# Editing a minibinder against a DUF357 protein

The target is a DUF357 domain-containing protein from unclassified Candidatus Bathyarchaeota.

Target sequence: MNSDNEVRPLVGRYISSIELALKDLKIRDSNSTLVEHNMELVIDAVKRYLSDAKYYQEIKKEAIALTSISYAEGLLDALRIMELVDFEWQRVDKS

Starting binder sequence: SLEKLIERFRKELAKDGDDFSDTREIFRELSEALEEAESEEEYEVLINFMKAYGALVALRQLQ

This is the structural model for those sequences.
């Protein structure tokens, strides 16, 4: 019974999805300087937690890697849902 | 435990404004729960919890 086998493939797929999303990400114009600034702070956080997830994955701490990348996905998806940024999630079909 | 995470999420939803100072604690709690999880369903619930938390933090930042 080893949860590491189920977590490790998930971490890689989430990392790949967020990397692709950031590569394709297009920032929509805003009529608010405050919104634009706060959006940049969120994007910076996405990048930091992505970097953390890759580090934790490298040192085999898969649970916290998954935690970090899941948090990053939530941050980024909030921006997409609010239509502040534009990208499409690449499908990750593995269970 | 999942019960602790649900209670923590409920507390975060009850906060007004940008008072999300305990991210390190919830990361620790989620990571511990993931290490104890034994099924894909448990993993999905915990993953979705953290995605929802990240979304909440972003929305609060954008207020």
């Amino acid at each position: 019974m080893n949860s590491d086998n189920e977590v490790r493939p998930l971490v890689g797929r989430y990392i790949s999805s967020i990397e692709l999303a950031l590569k394709d990400l297009k920032i929509r114009d805003s009529n608010s300087t405050l919104v634009e600034h706060n959006m940049e702070l969120v994007i910076d956080a996405v990048k930091r937690y992505l970097s953390d997830a890759k580090y934790y994955q490298e040192i085999k701490k898969e649970a916290i890697a998954l935690t970090s990348i899941s948090y990053a996905e939530g941050l980024l998806d909030a921006l997409r849902i609010m239509e502040l940024v534009d990208f499409e999630w690449q499908r990750v079909d593995k269970s | 435990s999942l019960e602790k995470l649900i209670e923590r999420f409920r507390k975060e939803l009850a906060k007004d404004g940008d008072d999300f100072s305990d991210t390190r604690e919830i990361f620790r709690e989620l990571s511990e729960a993931l290490e104890e999880a034994e099924s894909e369903e448990e993993y999905e619930v915990l993953i979705n919890f953290m995605k929802a938390y990240g979304a909440l933090v972003a929305l609060r930042q954008l207020q």

All structures here are modelled, and the effects on binding are predicted from them rather than measured.

## Helix 2 and the surface around target T67 and Y71

Problem 1. What does L30Y, in the binder's helix 2, do to predicted binding?

Solution. It brings a predicted loss and is dropped. Leucine and tyrosine both rest against target T67, so the contacts alone do not explain the result. The larger aromatic side chain may fit this spot less well.

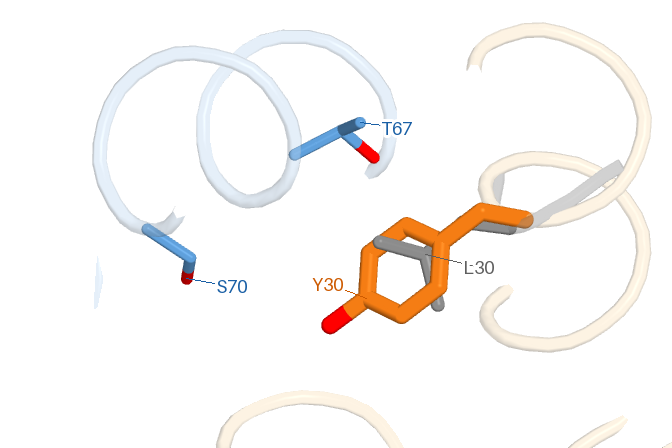
L30Y beside target T67 and S70, with the old side chain in gray, the new one in orange and target residues in blue. Each close-up shows one of several predicted models, with close polar atoms joined by dashes; the description keeps to bonds found in a majority of the models.

Problem 2. How does the binder fare with S31E in helix 2 and M50F in helix 3?

Solution. It scores far below the starting design, and neither edit is kept. Binder S31 touches target I64 and hydrogen-bonds to T67, whereas glutamate only grazes T67. Binder M50 spans target T67, S70 and Y71, but the stiffer phenylalanine misses Y71. Binder F27, L30 and E35 also lose contacts, suggesting that added bulk unseats helix 2, though the trial cannot say which edit is responsible.

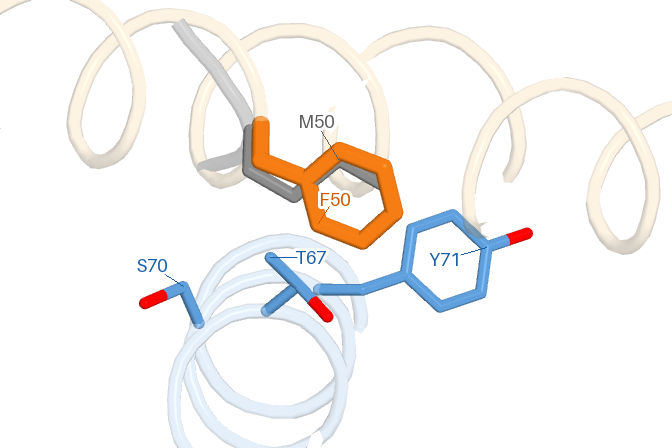
M50F with target T67, S70 and Y71.

Problem 3. What follows from L30I in helix 2?

Solution. The binder is predicted to bind more tightly and becomes the best design so far. Isoleucine meets target T67 as leucine does, while binder Y43 loses its contact with target E6 and its hydrogen bond to the backbone of target S3. No new contact explains the gain. Given the result with tyrosine, a compact, branched shape may suit this position.

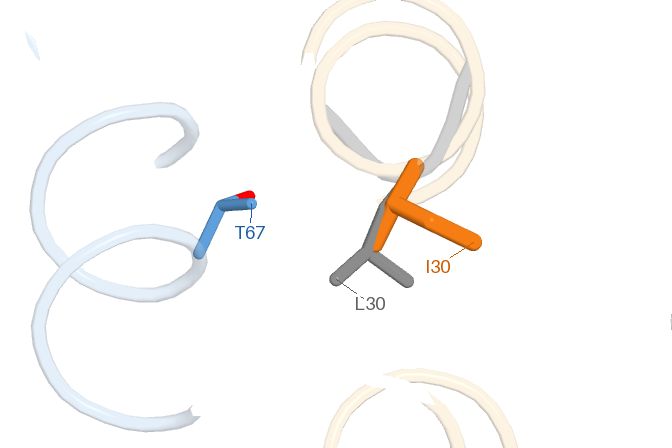
L30I next to target T67.

Problem 4. How does T23R, earlier in helix 2, compare with the best design so far?

Solution. It scores above that design and is carried forward. Threonine hardly reaches target Y71, while arginine lies against it and forms a hydrogen bond. The benefit plausibly comes from a long side chain whose polar tip can engage a tyrosine hydroxyl.

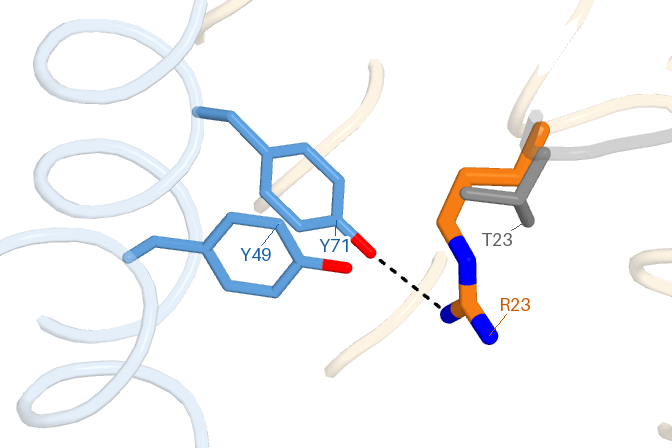
T23R with target Y49 and Y71.

## The edges near target M82, A63 and E6

Problem 5. What is the effect of L59H, late in helix 3?

Solution. Predicted binding is about the same, and leucine stays. Histidine only brushes target M82, against which leucine sits. Binder K51 also loses a hydrogen bond to target Y14, and binder L62 loses touch with target L79. Close contact with M82 from position 59 appears dispensable.

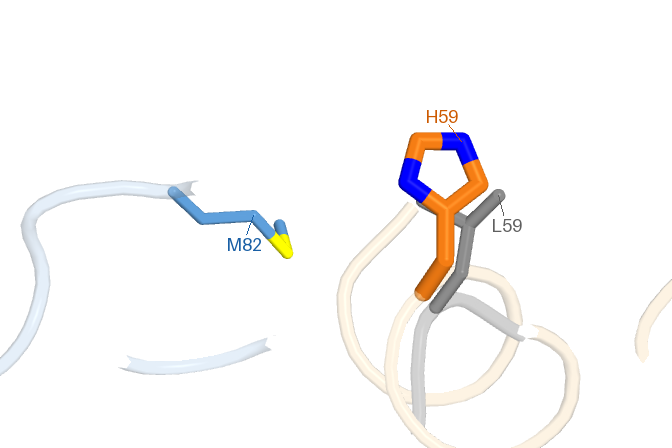
L59H beside target M82.

Problem 6. How does L34M in helix 2 fare?

Solution. It scores level with the best design so far and is not adopted. Both side chains lie against target A63, L66 and T67, so either of these similarly sized hydrophobic residues seems able to cover the patch.

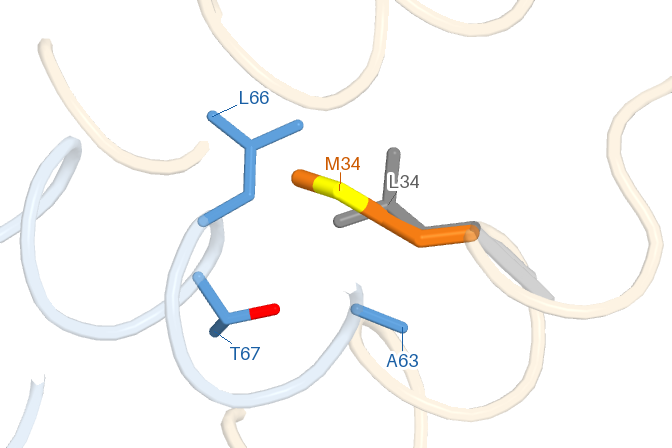
L34M with target A63, L66 and T67.

Problem 7. What happens when G17P, in a binder loop, accompanies E40H in helix 3?

Solution. The pair gives a predicted gain, and both edits are carried forward. Binder E40 sits near target E6, another negative charge, and histidine removes that pairing without making a lasting contact. Position 17 has no persistent target contact before or after, while binder F27 picks up target I64. Reduced repulsion or a loop stiffened by proline could each help, but the trial does not separate them.

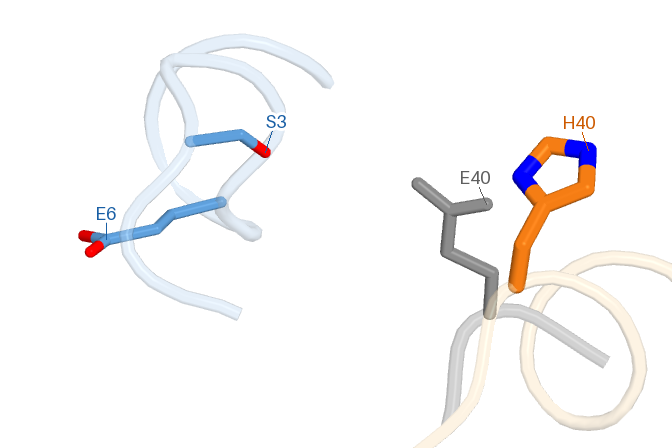
E40H with target S3 and E6.

Problem 8. What does Y43I in helix 3 do?

Solution. There is no clear predicted gain or loss, so tyrosine remains. Isoleucine keeps the contact with target V7 and adds E6. Binder L34 and E35 gain backbone hydrogen bonds to target S3, and binder L34 gains contact with target A63. The aromatic ring seems unnecessary here, and extra contacts need not improve a design.

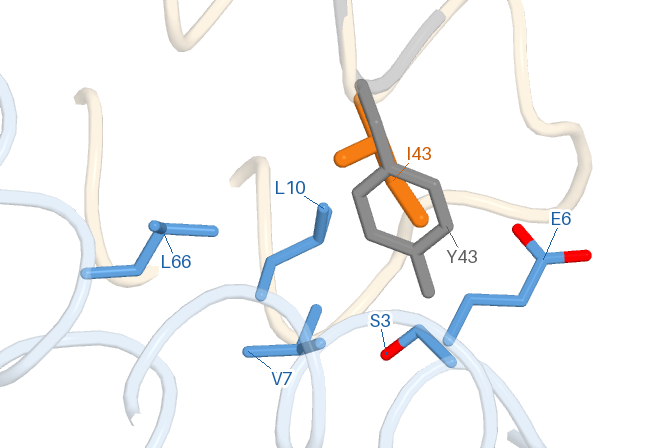
Y43I with target S3, E6, V7, L10 and L66.

## The binding face of helix 3

Problem 9. How do Q61I and L62I, at the end of helix 3, perform together?

Solution. They leave predicted binding essentially unchanged, and neither is kept. Binder position 61 still hydrogen-bonds to target N38 through its backbone, which needs no particular side chain. It also keeps target V42 while trading packing against L41 for N38. Binder I62 retains leucine's target partners, N38, M39, L79, M82 and L84, and adds V42, while binder F27 loses target I64. This largely nonpolar patch appears to accept isoleucine.

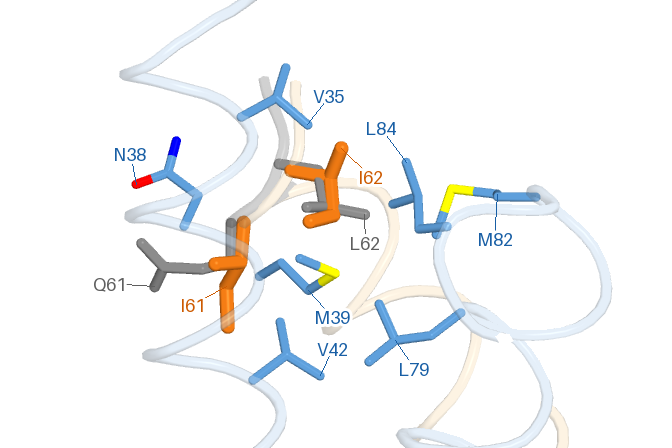
Q61I and L62I with target V35, N38, M39, V42, L79, M82 and L84.

Problem 10. What comes of shortening a helix 3 side chain with I47V?

Solution. The design scores about the same, and isoleucine is retained. Valine is one carbon smaller but still reaches target Y14 and L66, which probably explains the tolerance.

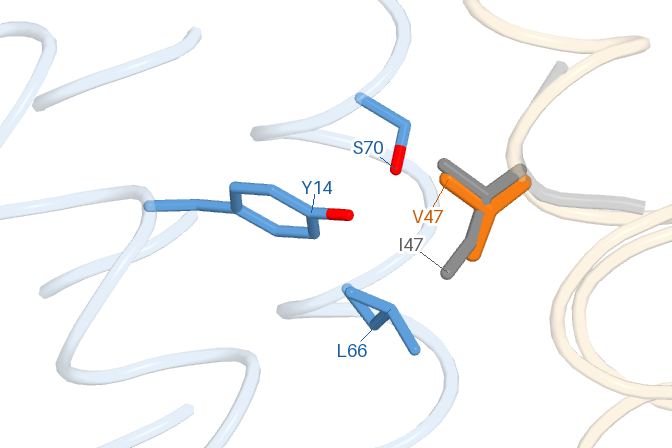
I47V with target Y14, L66 and S70.

Problem 11. Where does L59I in helix 3 leave the binder?

Solution. It is predicted to bind about as tightly as before, and the edit is set aside. Leucine's contact with target M82 gives way to glancing contacts with A78 and M82. As with histidine, the inference is that this side chain contributes little.

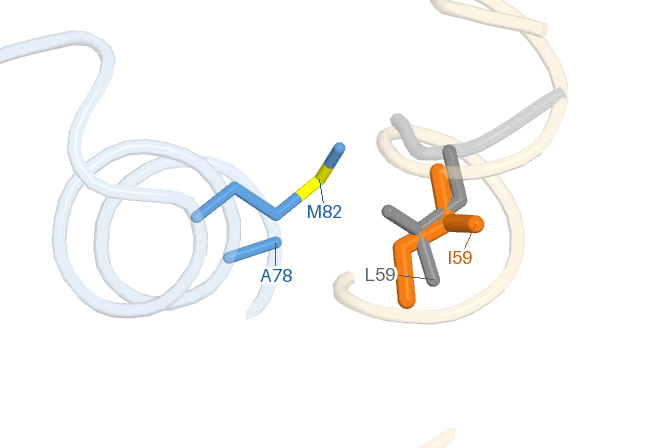
L59I beside target A78 and M82.

## The connecting loop and the helices on either side

Problem 12. What results from E38M, in the loop between binder helices 2 and 3?

Solution. The result is a large predicted loss, so glutamate stays. Neither residue holds a steady contact with the target in this comparison, leaving the loss unexplained by contacts. An effect on loop shape or charge balance is possible.

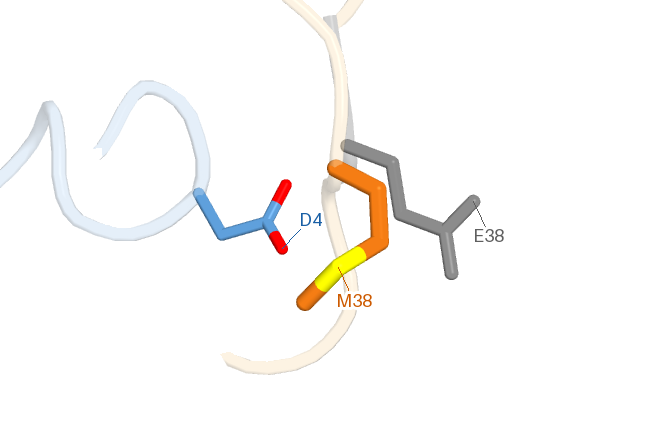
E38M with target D4.

Problem 13. How does L62I in helix 3 fare on its own?

Solution. It scores on a par with the best design so far and is not taken up. Isoleucine nestles among the same target residues as leucine: N38, M39, L79, M82 and L84. Binder F27 loses target I64 and binder Q61 loses target L41, at no evident cost. Hydrophobic coverage here seems to matter more than exact branching.

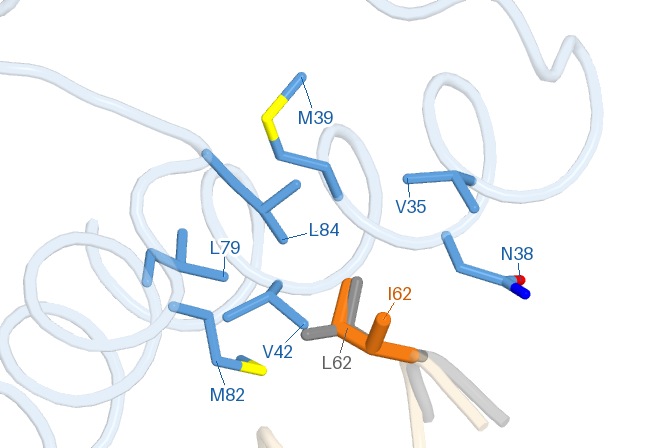
L62I with target V35, N38, M39, V42, L79, M82 and L84.

Problem 14. What is the outcome of S31Q in helix 2 together with E38Y in the following loop?

Solution. The binder is predicted to bind far more weakly, and both edits are discarded. Glutamine touches target I64 and T67 but lacks serine's hydrogen bond to T67. Binder R23 loses its hold on target Y71, and binder F27 loses target I64.

New contacts do not compensate: binder Y38 makes a backbone hydrogen bond to target S3, and binder R24, A55 and L59 reach target Y49, G74 and A78, respectively. The binder may have shifted across the surface. Both edited positions feature in earlier large predicted losses, so neither can be singled out.

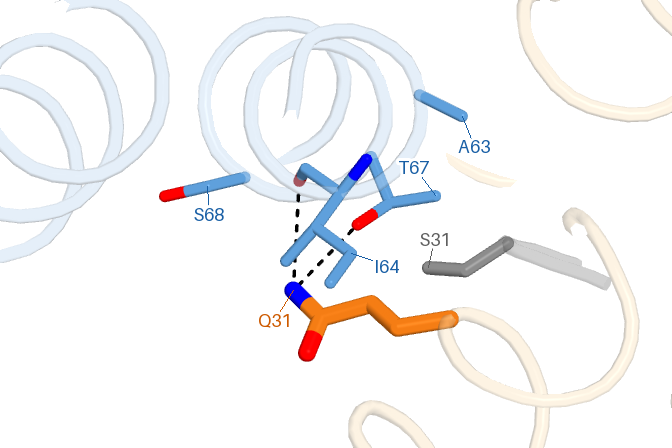
S31Q with target A63, I64, T67 and S68.

Problem 15. What does L62R do at the end of helix 3?

Solution. It scores below the best design so far, which keeps its leucine. Arginine merely skims target N38 and gives up M39, L79, M82 and L84. A charged group is costly to bury among nonpolar side chains, which likely explains why isoleucine is tolerated here and arginine is not.

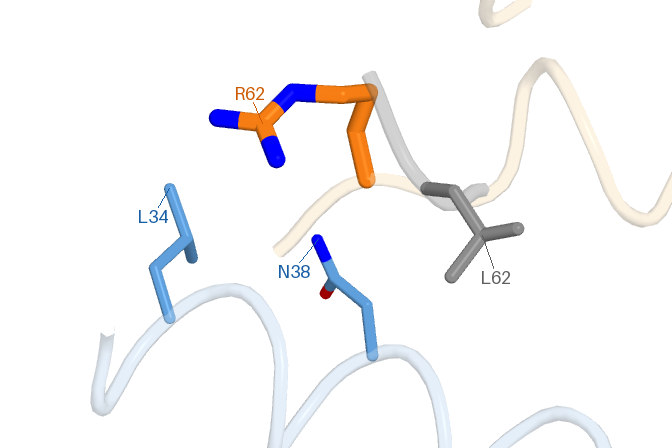
L62R with target L34 and N38, the old binder overlaid on the new pose.

Problem 16. How does the binder respond to R23I in helix 2 plus I47V in helix 3?

Solution. A predicted loss follows, and neither edit is kept. Binder I23 still leans on target Y71, but its side chain cannot supply arginine's hydrogen bond. Binder V47 keeps target Y14 and L66, while binder F27 loses target I64. Since I47V alone changes little, R23I is the likelier cause, probably through the missing hydrogen bond.

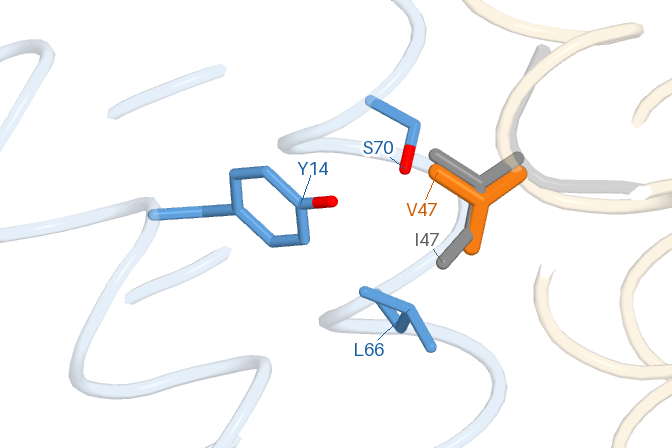
I47V alongside target Y14, L66 and S70.

## The whole interface

The best design overall carries G17P, T23R, L30I and E40H. It is predicted to bind far more tightly than the starting design, and its interface is modelled with confidence.

Final binder sequence: SLEKLIERFRKELAKDPDDFSDRREIFREISEALEEAESHEEYEVLINFMKAYGALVALRQLQ

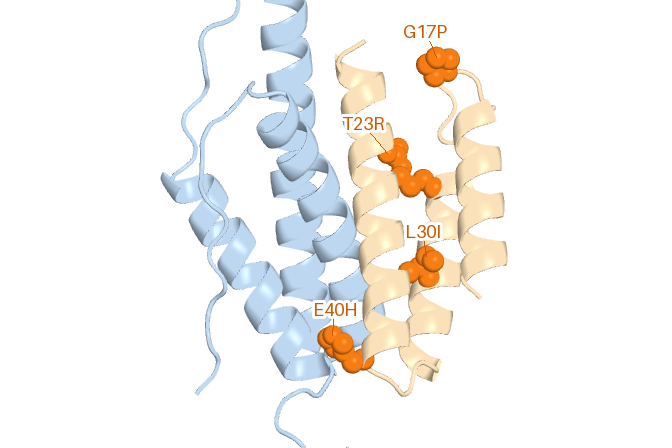
The final complex, with the target in pale blue, the binder in pale orange and side chains that differ from the start as orange spheres.

On binder helix 2, the predictions favor a long hydrogen-bonding side chain at position 23 for target Y71, and isoleucine at 30 against target T67. Binder F27, never edited, spreads across target Y49, I64, T67, S68 and Y71. The small, polar S31 and helix 3's flexible M50 look worth keeping in the binder, although each is changed only alongside another edit.

On helix 3, they favor aliphatic side chains at 47, against target Y14 and L66, and at 62, among target M39, L79, M82 and L84. Binder K51 forms a salt bridge with target E73, and binder Y53, V57 and A58 together cover target Y71, L75 and V42, though none of these is varied. Binder positions 34, 43, 59 and 61 tolerate the replacements tried. Proline at 17 and histidine at 40 are favored as a pair.

The predictions argue against tyrosine at binder position 30, arginine at 62, giving up the hydrogen bond from 23, replacing the loop's E38 and, less certainly, larger side chains at 31.